# Nanobody edits at the interface with ribosomal protein uS5c

The target is small ribosomal subunit protein uS5c from Cyanidium caldarium.

Target sequence: MSRDTSANSSGQQNYTWSERVIQITRVTKVVKGGKKLSFRAIIVIGNNQGSVGVGVGKASDVIGAVKKGVSDCKKQIIEFPLTSSSTISHAVEGRFGAASVILKPSVQGSGVIAGGAMRTVIELSGIKNIVAKQLGTKNHLNNAKATINALSKLNSKSSQLSLMSFSN

Starting nanobody, numbered sequentially along its chain: ELQLVESGGGLVQAGGSLTVSCAASGDTSRIQTMGWSRQAPGKERELVAEIDEKGNTKYADTVKGRFTISRDNAKNTLYLQMNSLKPEDTAMYYCAALAKDSVHTGILHWGQGTQVTVSG

Backbone model:
């Protein structure tokens, strides 16, 4: 199945997707008769407009691992609302495995204050102003997924409805 | 911004030879791994060969012994010498380059492709 994911596939708007490789690891698998070399790639894709995904690819070659990782990302895209200041509406926390991240909104012009895998996810999602802190393990994949989980909470229906006083 | 442009494709008789090239331009200083993939009609794109910045190569089993990948870092050009061509080698051949965006991140770039057609 070869469908162009960068054009007209969404059916409503053409989005330009960016792809980043955040880690490539050589993986040696012990098999009968020796060792077999493979590569594991961790990929982030995003449209810079509130959609972002994280994925993993494995292949016997670098380019193949990256290609598979991009395909994996497409299965796991999340969407969240960006504010007019290109930030998030409120502080959120996310966890995945031993990874824990806190994301806090920031004012326009402050930039992205985030490290490691969190920064890549945040940047490709379209956030321009945010403070993020890594609270747990330094594992790249788990921190990327924890960031995804945090961003997913911004789209929660109960979060949007709970205790929203009718503003007047 | 890194750009990749393939050339050298064409029609060739089975058993013949052909060299395809990929010229990289723009921000070429951070290129790590380059490679060739191909896509035949009705099939998914598959790896043909790749070469890293140190010259280490990897080939698909279907082309080993027949195809040779090389790169000229001074000219920022990737080559694929294809010998003993078979009709099964007919495909659109795409250049790919993995380039560093930062110390820990990279971007995979693709060219537009060049058609290779092998007639029996």
């Amino acid at each position: 199945m070869s469908r162009d994911t960068s054009a007209n596939s969404s059916g409503q708007q053409n989005y330009t997707w960016s792809e980043r490789v955040i880690q490539i690891t050589r993986v040696t698998k012990v098999v009968k008769g020796g060792k077999k070399l493979s590569f594991r790639a961790i990929i982030v894709i995003g449209n810079n407009q509130g959609s972002v995904g994280v994925g993993v690819g494995k292949a016997s070659d670098v380019i193949g691992a990256v290609k598979k990782g991009v395909s994996d990302c497409k299965k796991q895209i999340i969407e969240f609302p960006l504010t007019s200041s290109s930030t998030i509406s409120h502080a959120v926390e996310g966890r995945f495995g031993a990874a824990s991240v806190i994301l806090k909104p920031s004012v326009q012009g402050s930039g992205v204050i985030a490290g490691g895998a969190m920064r890549t996810v945040i940047e490709l999602s379209g956030i321009k102003n945010i403070v993020a802190k890594q609270l747990g393990t330094k594992n790249h994949l788990n921190n990327a997924k924890a960031t995804i989980n945090a961003l997913s909470k911004l789209n929660s229906k109960s979060s949007q409805l709970s205790l929203m006083s009718f503003s007047n | 911004e890194l750009q990749l442009v393939e050339s050298g494709g064409g029609l060739v008789q089975a058993g013949g030879s052909l060299t395809v090239s990929c010229a990289a331009s723009g921000d070429t200083s951070r290129i790590q791994t380059m490679g060739w993939s191909r896509q035949a009609p009705g099939k998914e794109r598959e790896l043909v060969a790749e070469i890293d910045e140190k010259g280490n190569t990897k080939y698909a089993d279907t082309v080993k012994g027949r195809f040779t990948i090389s790169r000229d870092n001074a000219k920022n050009t990737l080559y694929l010498q294809m010998n003993s061509l078979k009709p099964e080698d007919t495909a659109m051949y795409y250049c790919a380059a993995l380039a560093k965006d930062s110390v820990h991140t990279g971007i995979l770039h693709w060219g537009q492709g060049t058609q290779v057609t092998v007639s029996g």

All structures and binding effects described here are computed predictions, not measurements.

## CDR2 and the surface around target F39

K58R is predicted to make the nanobody a far tighter binder than the starting design. The lysine at this CDR2 position lies against S60 in a target loop, whereas the arginine rests on F39 in a target strand. Both side chains are positive, so the gain probably comes from shape and reach: a flat guanidinium group is a good partner for an aromatic ring. The edit is carried forward, and this variant becomes the best design so far.

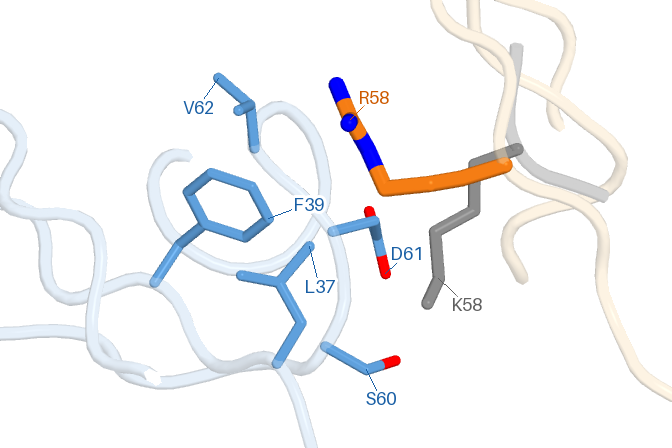
K58R, with the old side chain in gray, the new one in orange, and target L37, F39, S60, D61 and V62 in blue. Dashes in these pictures mark polar contacts in a single prediction; the description keeps to bonds found in a majority of the models.

T57K, compared with the best design so far, produces roughly equivalent predicted binding. Neither threonine nor lysine at this neighboring CDR2 position keeps a steady hold on the target, so the added charge apparently has no partner. Elsewhere, binder T105 loses its contact with target R20 at no evident cost. T57 stays.

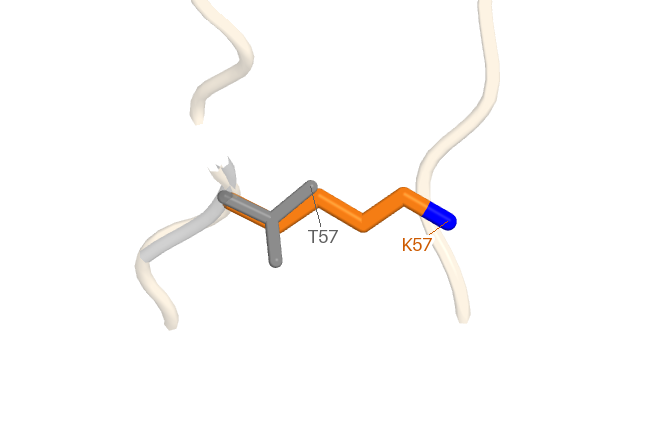
T57K, with no target residue near enough to be drawn.

Predicted binding with R58M worsens sharply. Methionine gives up the contact with target F39 and settles against target D61, an acidic residue to which it offers no complementary charge. Of the three side chains modelled here, only arginine engages F39, which supports the idea that this pairing is what matters. R58 is retained.

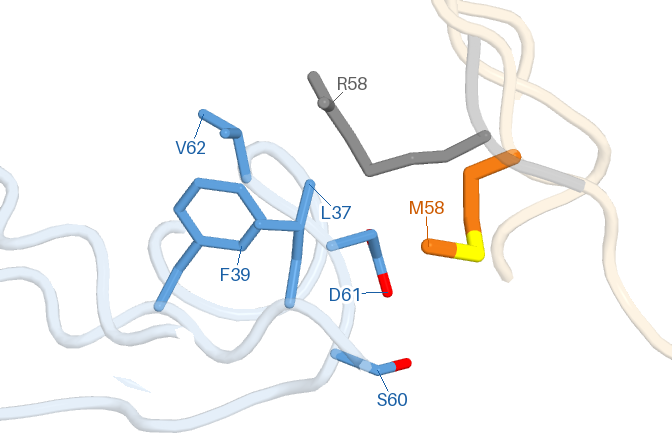
R58M beside target L37, F39, S60, D61 and V62.

## CDR1 beside target I63

G35Y seems to hurt binding badly in the prediction. Binder G35, in CDR1, only grazes I63 on a target helix, and with tyrosine there the complex has no reliable arrangement from which to read contacts. A plausible explanation is that glycine leaves room for the target to approach and a large ring takes that room away. The edit is dropped.

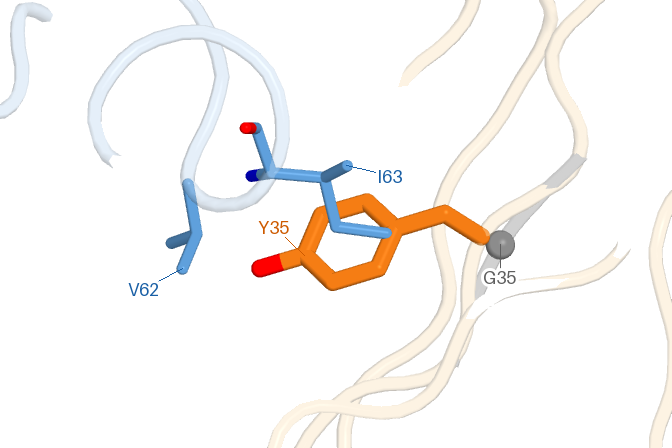
The G35Y variant laid onto the earlier design's pose, with target V62 and I63.

G35A is expected to make the nanobody a far looser binder than the best design so far. Alanine adds just a methyl group near target I63, yet again the binder cannot be placed with confidence. Taken with the tyrosine result, this suggests that the position has almost no spare space, or that it depends on the backbone freedom of glycine. G35 stays.

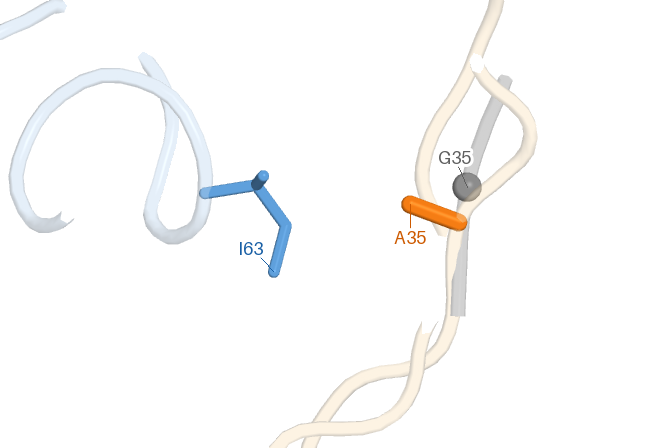
G35A next to target I63.

## CDR3 along the target strand at R20 and V21

L98N produces much looser predicted binding than the best design so far. The CDR3 leucine brushes target V21, I24 and V62, all nonpolar, while the asparagine variant has no dependable binding geometry. Light as the leucine's contacts are, it may cover a greasy patch where an amide would shed water without finding hydrogen-bond partners. L98 is kept.

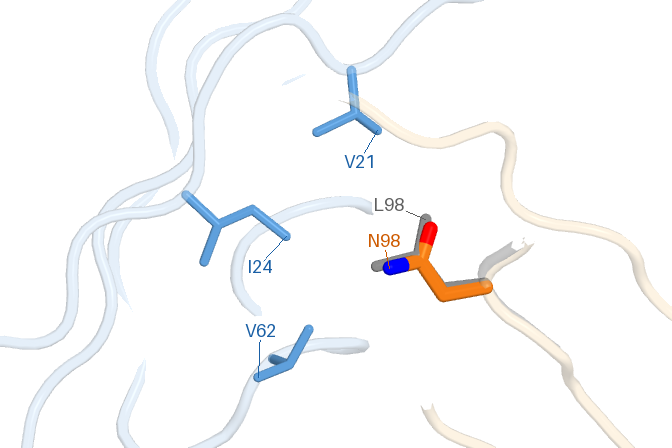
The L98N variant superimposed on the earlier design's pose, with target V21, I24 and V62.

Modelled binding with T105S holds. Serine lies against target R20 just as threonine does, so the threonine's methyl group appears dispensable for that contact. With no clear gain, the design keeps T105.

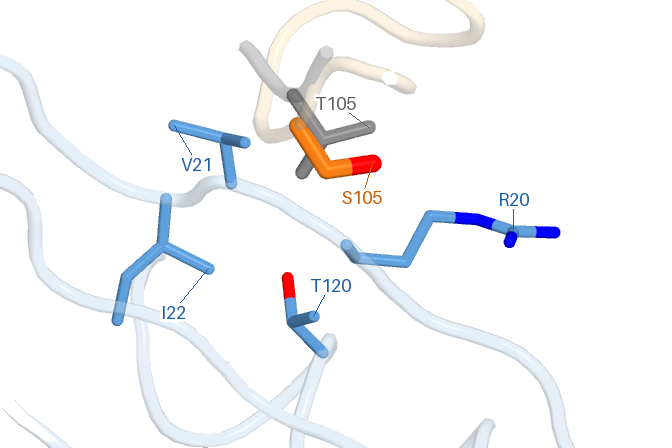
T105S among target R20, V21, I22 and T120.

G106F seems to matter little for predicted binding. Binder G106 forms a backbone-to-backbone hydrogen bond with target V21, and phenylalanine preserves that bond while adding side-chain contact with the same valine. The extra nonpolar contact brings no net benefit, perhaps because accommodating the ring has a cost of its own. The edit is not taken up.

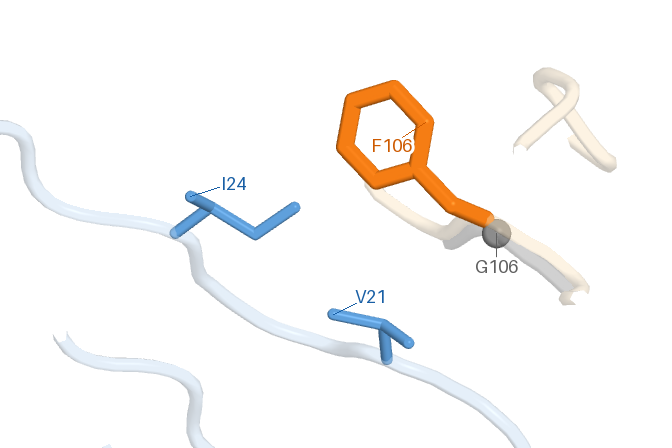
G106F with target V21 and I24.

D101Y is predicted to leave the binder neither appreciably tighter nor looser than the best design so far. The aspartate lies against target R20 and forms a salt bridge with it, whereas the tyrosine finds no lasting partner. Binder T105 also loses touch with R20.

Meanwhile, binder H104 picks up contacts with target G116 and H140, plus a backbone hydrogen bond to target T120. The loop seems to trade one set of interactions for another of similar worth, so the even outcome need not mean that the salt bridge is idle. D101 remains.

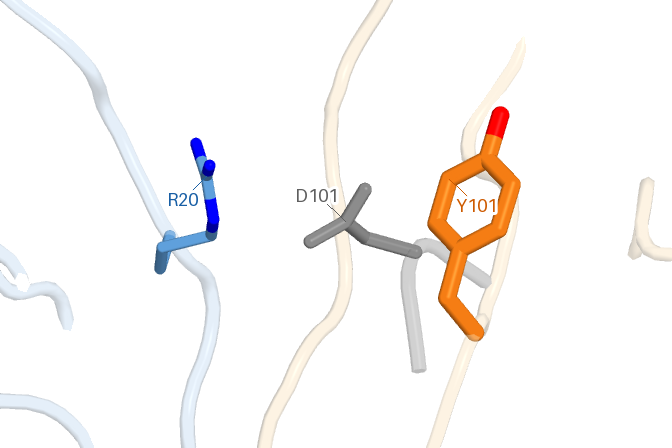
D101Y near target R20.

T105Q, set against the best design so far, produces looser computed binding. Glutamine keeps the threonine's contact with target R20 and also reaches target T120, forming a hydrogen bond there. These contacts do not explain the decline. Since serine and threonine fare alike, one possibility is that ordering and desolvating a longer polar side chain costs more than the new bond returns. T105 stays.

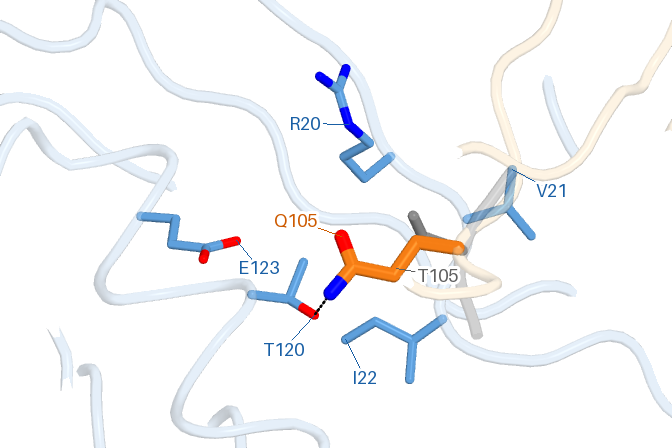
T105Q with target R20, V21, I22, T120 and E123.

Predicted binding with G106A improves. Alanine keeps the backbone hydrogen bond to target V21 and adds no steady contact of its own, so any explanation is indirect. A methyl group may restrain the flexible glycine backbone near its bound shape, without the bulk that could have cancelled this benefit for phenylalanine. The edit joins K58R in the best design so far.

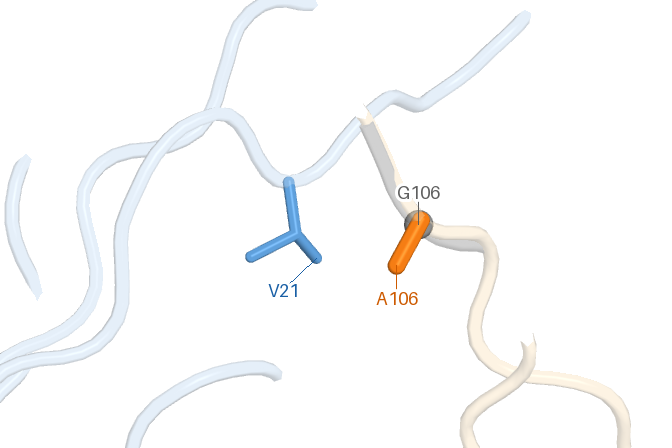
G106A opposite target V21.

A106M seems to make little difference to modelled binding. The backbone bond to target V21 survives, and methionine also lays its side chain against target V21 and I24. A flexible, unbranched chain can apparently fit here, but covering more of this surface offers no clear advantage over alanine. A106 is retained.

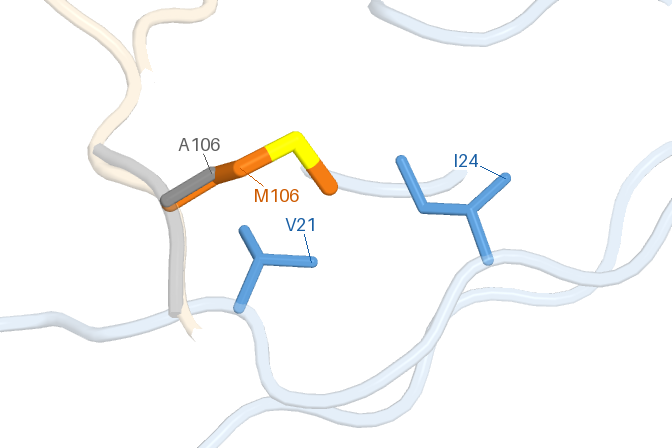
A106M alongside target V21 and I24.

## The nonpolar side chains of CDR3

L108Y is expected to make the nanobody a much looser binder than the best design so far. The leucine sits against I63 and V66 on the target helix, an aliphatic side chain on an aliphatic surface. With tyrosine, the prediction does not settle on a trustworthy complex. The longer, rigid ring and its hydroxyl probably suit that surface poorly, and L108 stays.

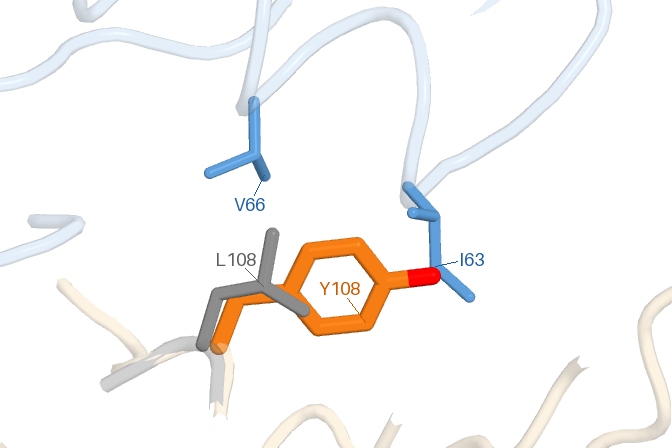
The L108Y variant laid onto the earlier design's pose, with target I63 and V66.

A106I produces far looser predicted binding than the best design so far. Alanine supports the backbone bond to target V21, but the isoleucine variant's placement is too uncertain to say whether that bond survives. Size alone is an unlikely cause, because methionine and phenylalanine were both accommodated. Isoleucine branches at its beta carbon, and bulk so close to the backbone may crowd the pairing with the target strand. The edit is discarded.

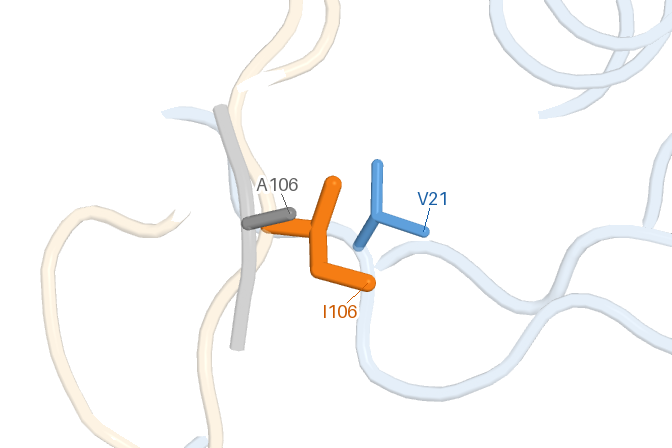
The A106I variant superimposed on the earlier design's pose, with target V21.

Computed binding with L98M worsens. Methionine makes fuller contact with target V21, I24 and V62, which leucine only skims, so the contacts alone do not account for the loss. Leucine may fill the space with less strain, or have less flexibility to lose on binding. The drop is milder than with asparagine, consistent with a site that prefers a nonpolar group and is also sensitive to its shape. L98 remains.

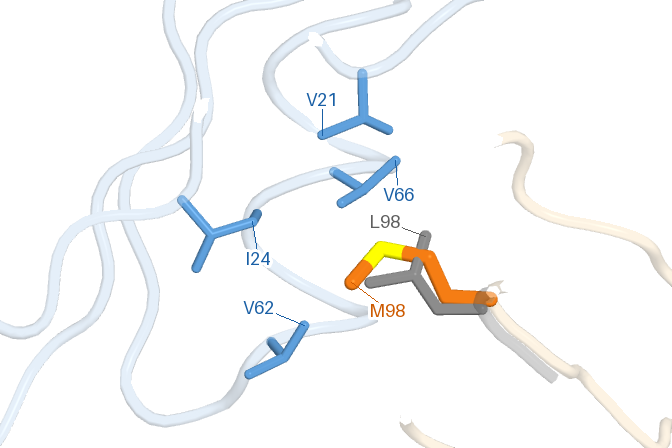
L98M among target V21, I24, V62 and V66.

A96M seems, in the prediction, to hurt binding severely. The alanine at the base of CDR3 touches target I63, and the methionine variant yields no convincing docked arrangement. Binder T33, L108 and W110 already gather around that isoleucine, so a long side chain probably competes for the space it occupies. A96 is kept.

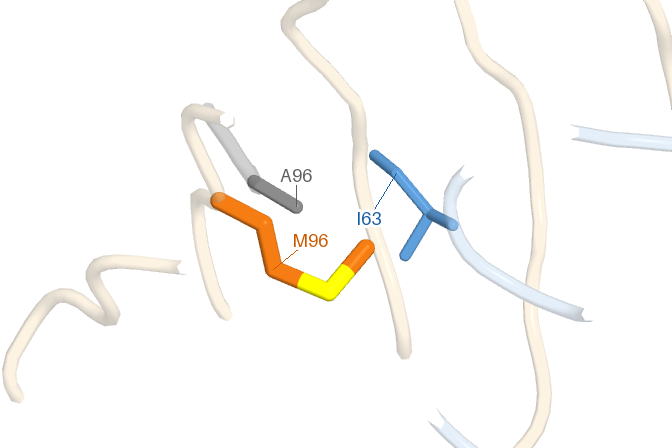
A96M next to target I63.

## The whole interface

The best design overall carries K58R and G106A. It is predicted to bind far better than the starting nanobody, and its interface is modelled with confidence.

Final sequence: ELQLVESGGGLVQAGGSLTVSCAASGDTSRIQTMGWSRQAPGKERELVAEIDEKGNTRYADTVKGRFTISRDNAKNTLYLQMNSLKPEDTAMYYCAALAKDSVHTAILHWGQGTQVTVSG

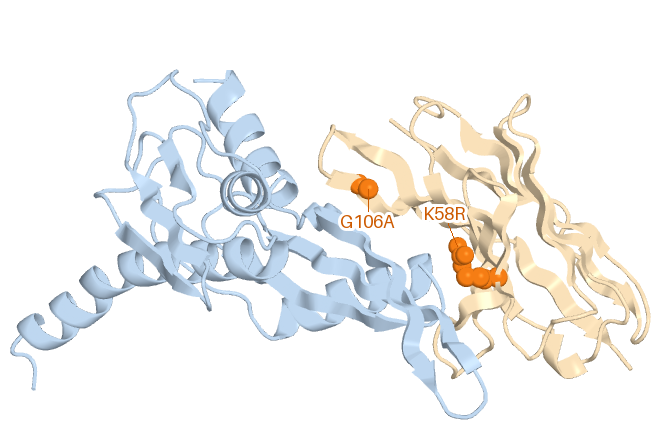
The final complex, with the target in pale blue, the binder in pale orange, and the side chains introduced by K58R and G106A as orange spheres.

The predictions favor a binder that fits closely around target I63 and its neighbors V62 and V66. Binder T33, A96, L108 and W110 supply that surface, with glycine preferred at 35, alanine over methionine at 96, and leucine over tyrosine at 108. Beside them, framework L47 touches target D61, and binder E50 hydrogen-bonds to the backbone of target V62 and I63 despite lying near the like charge of D61. Binder T33, L47, E50 and W110 were never edited, so their roles rest on modelled contacts alone.

At binder position 58, the predictions favor arginine against target F39. Along the target strand, they favor leucine at binder 98 and alanine at binder 106, whose backbone pairs with target V21, with methionine doing about as well at 106. Binder D101, T105 and the unedited I107 meet target R20. There is some latitude here, since serine serves at 105, and tyrosine is tolerated at 101 with a shift in the loop's contacts.

The binder changes to avoid, on these predictions, are added bulk around target I63, methionine at 58, asparagine or methionine at 98, glutamine at 105 and beta-branched isoleucine at 106. Extra contacts alone are a poor guide on this surface, where the modelled gains come from an arginine that reaches an aromatic ring and a small side chain that preserves an existing backbone bond.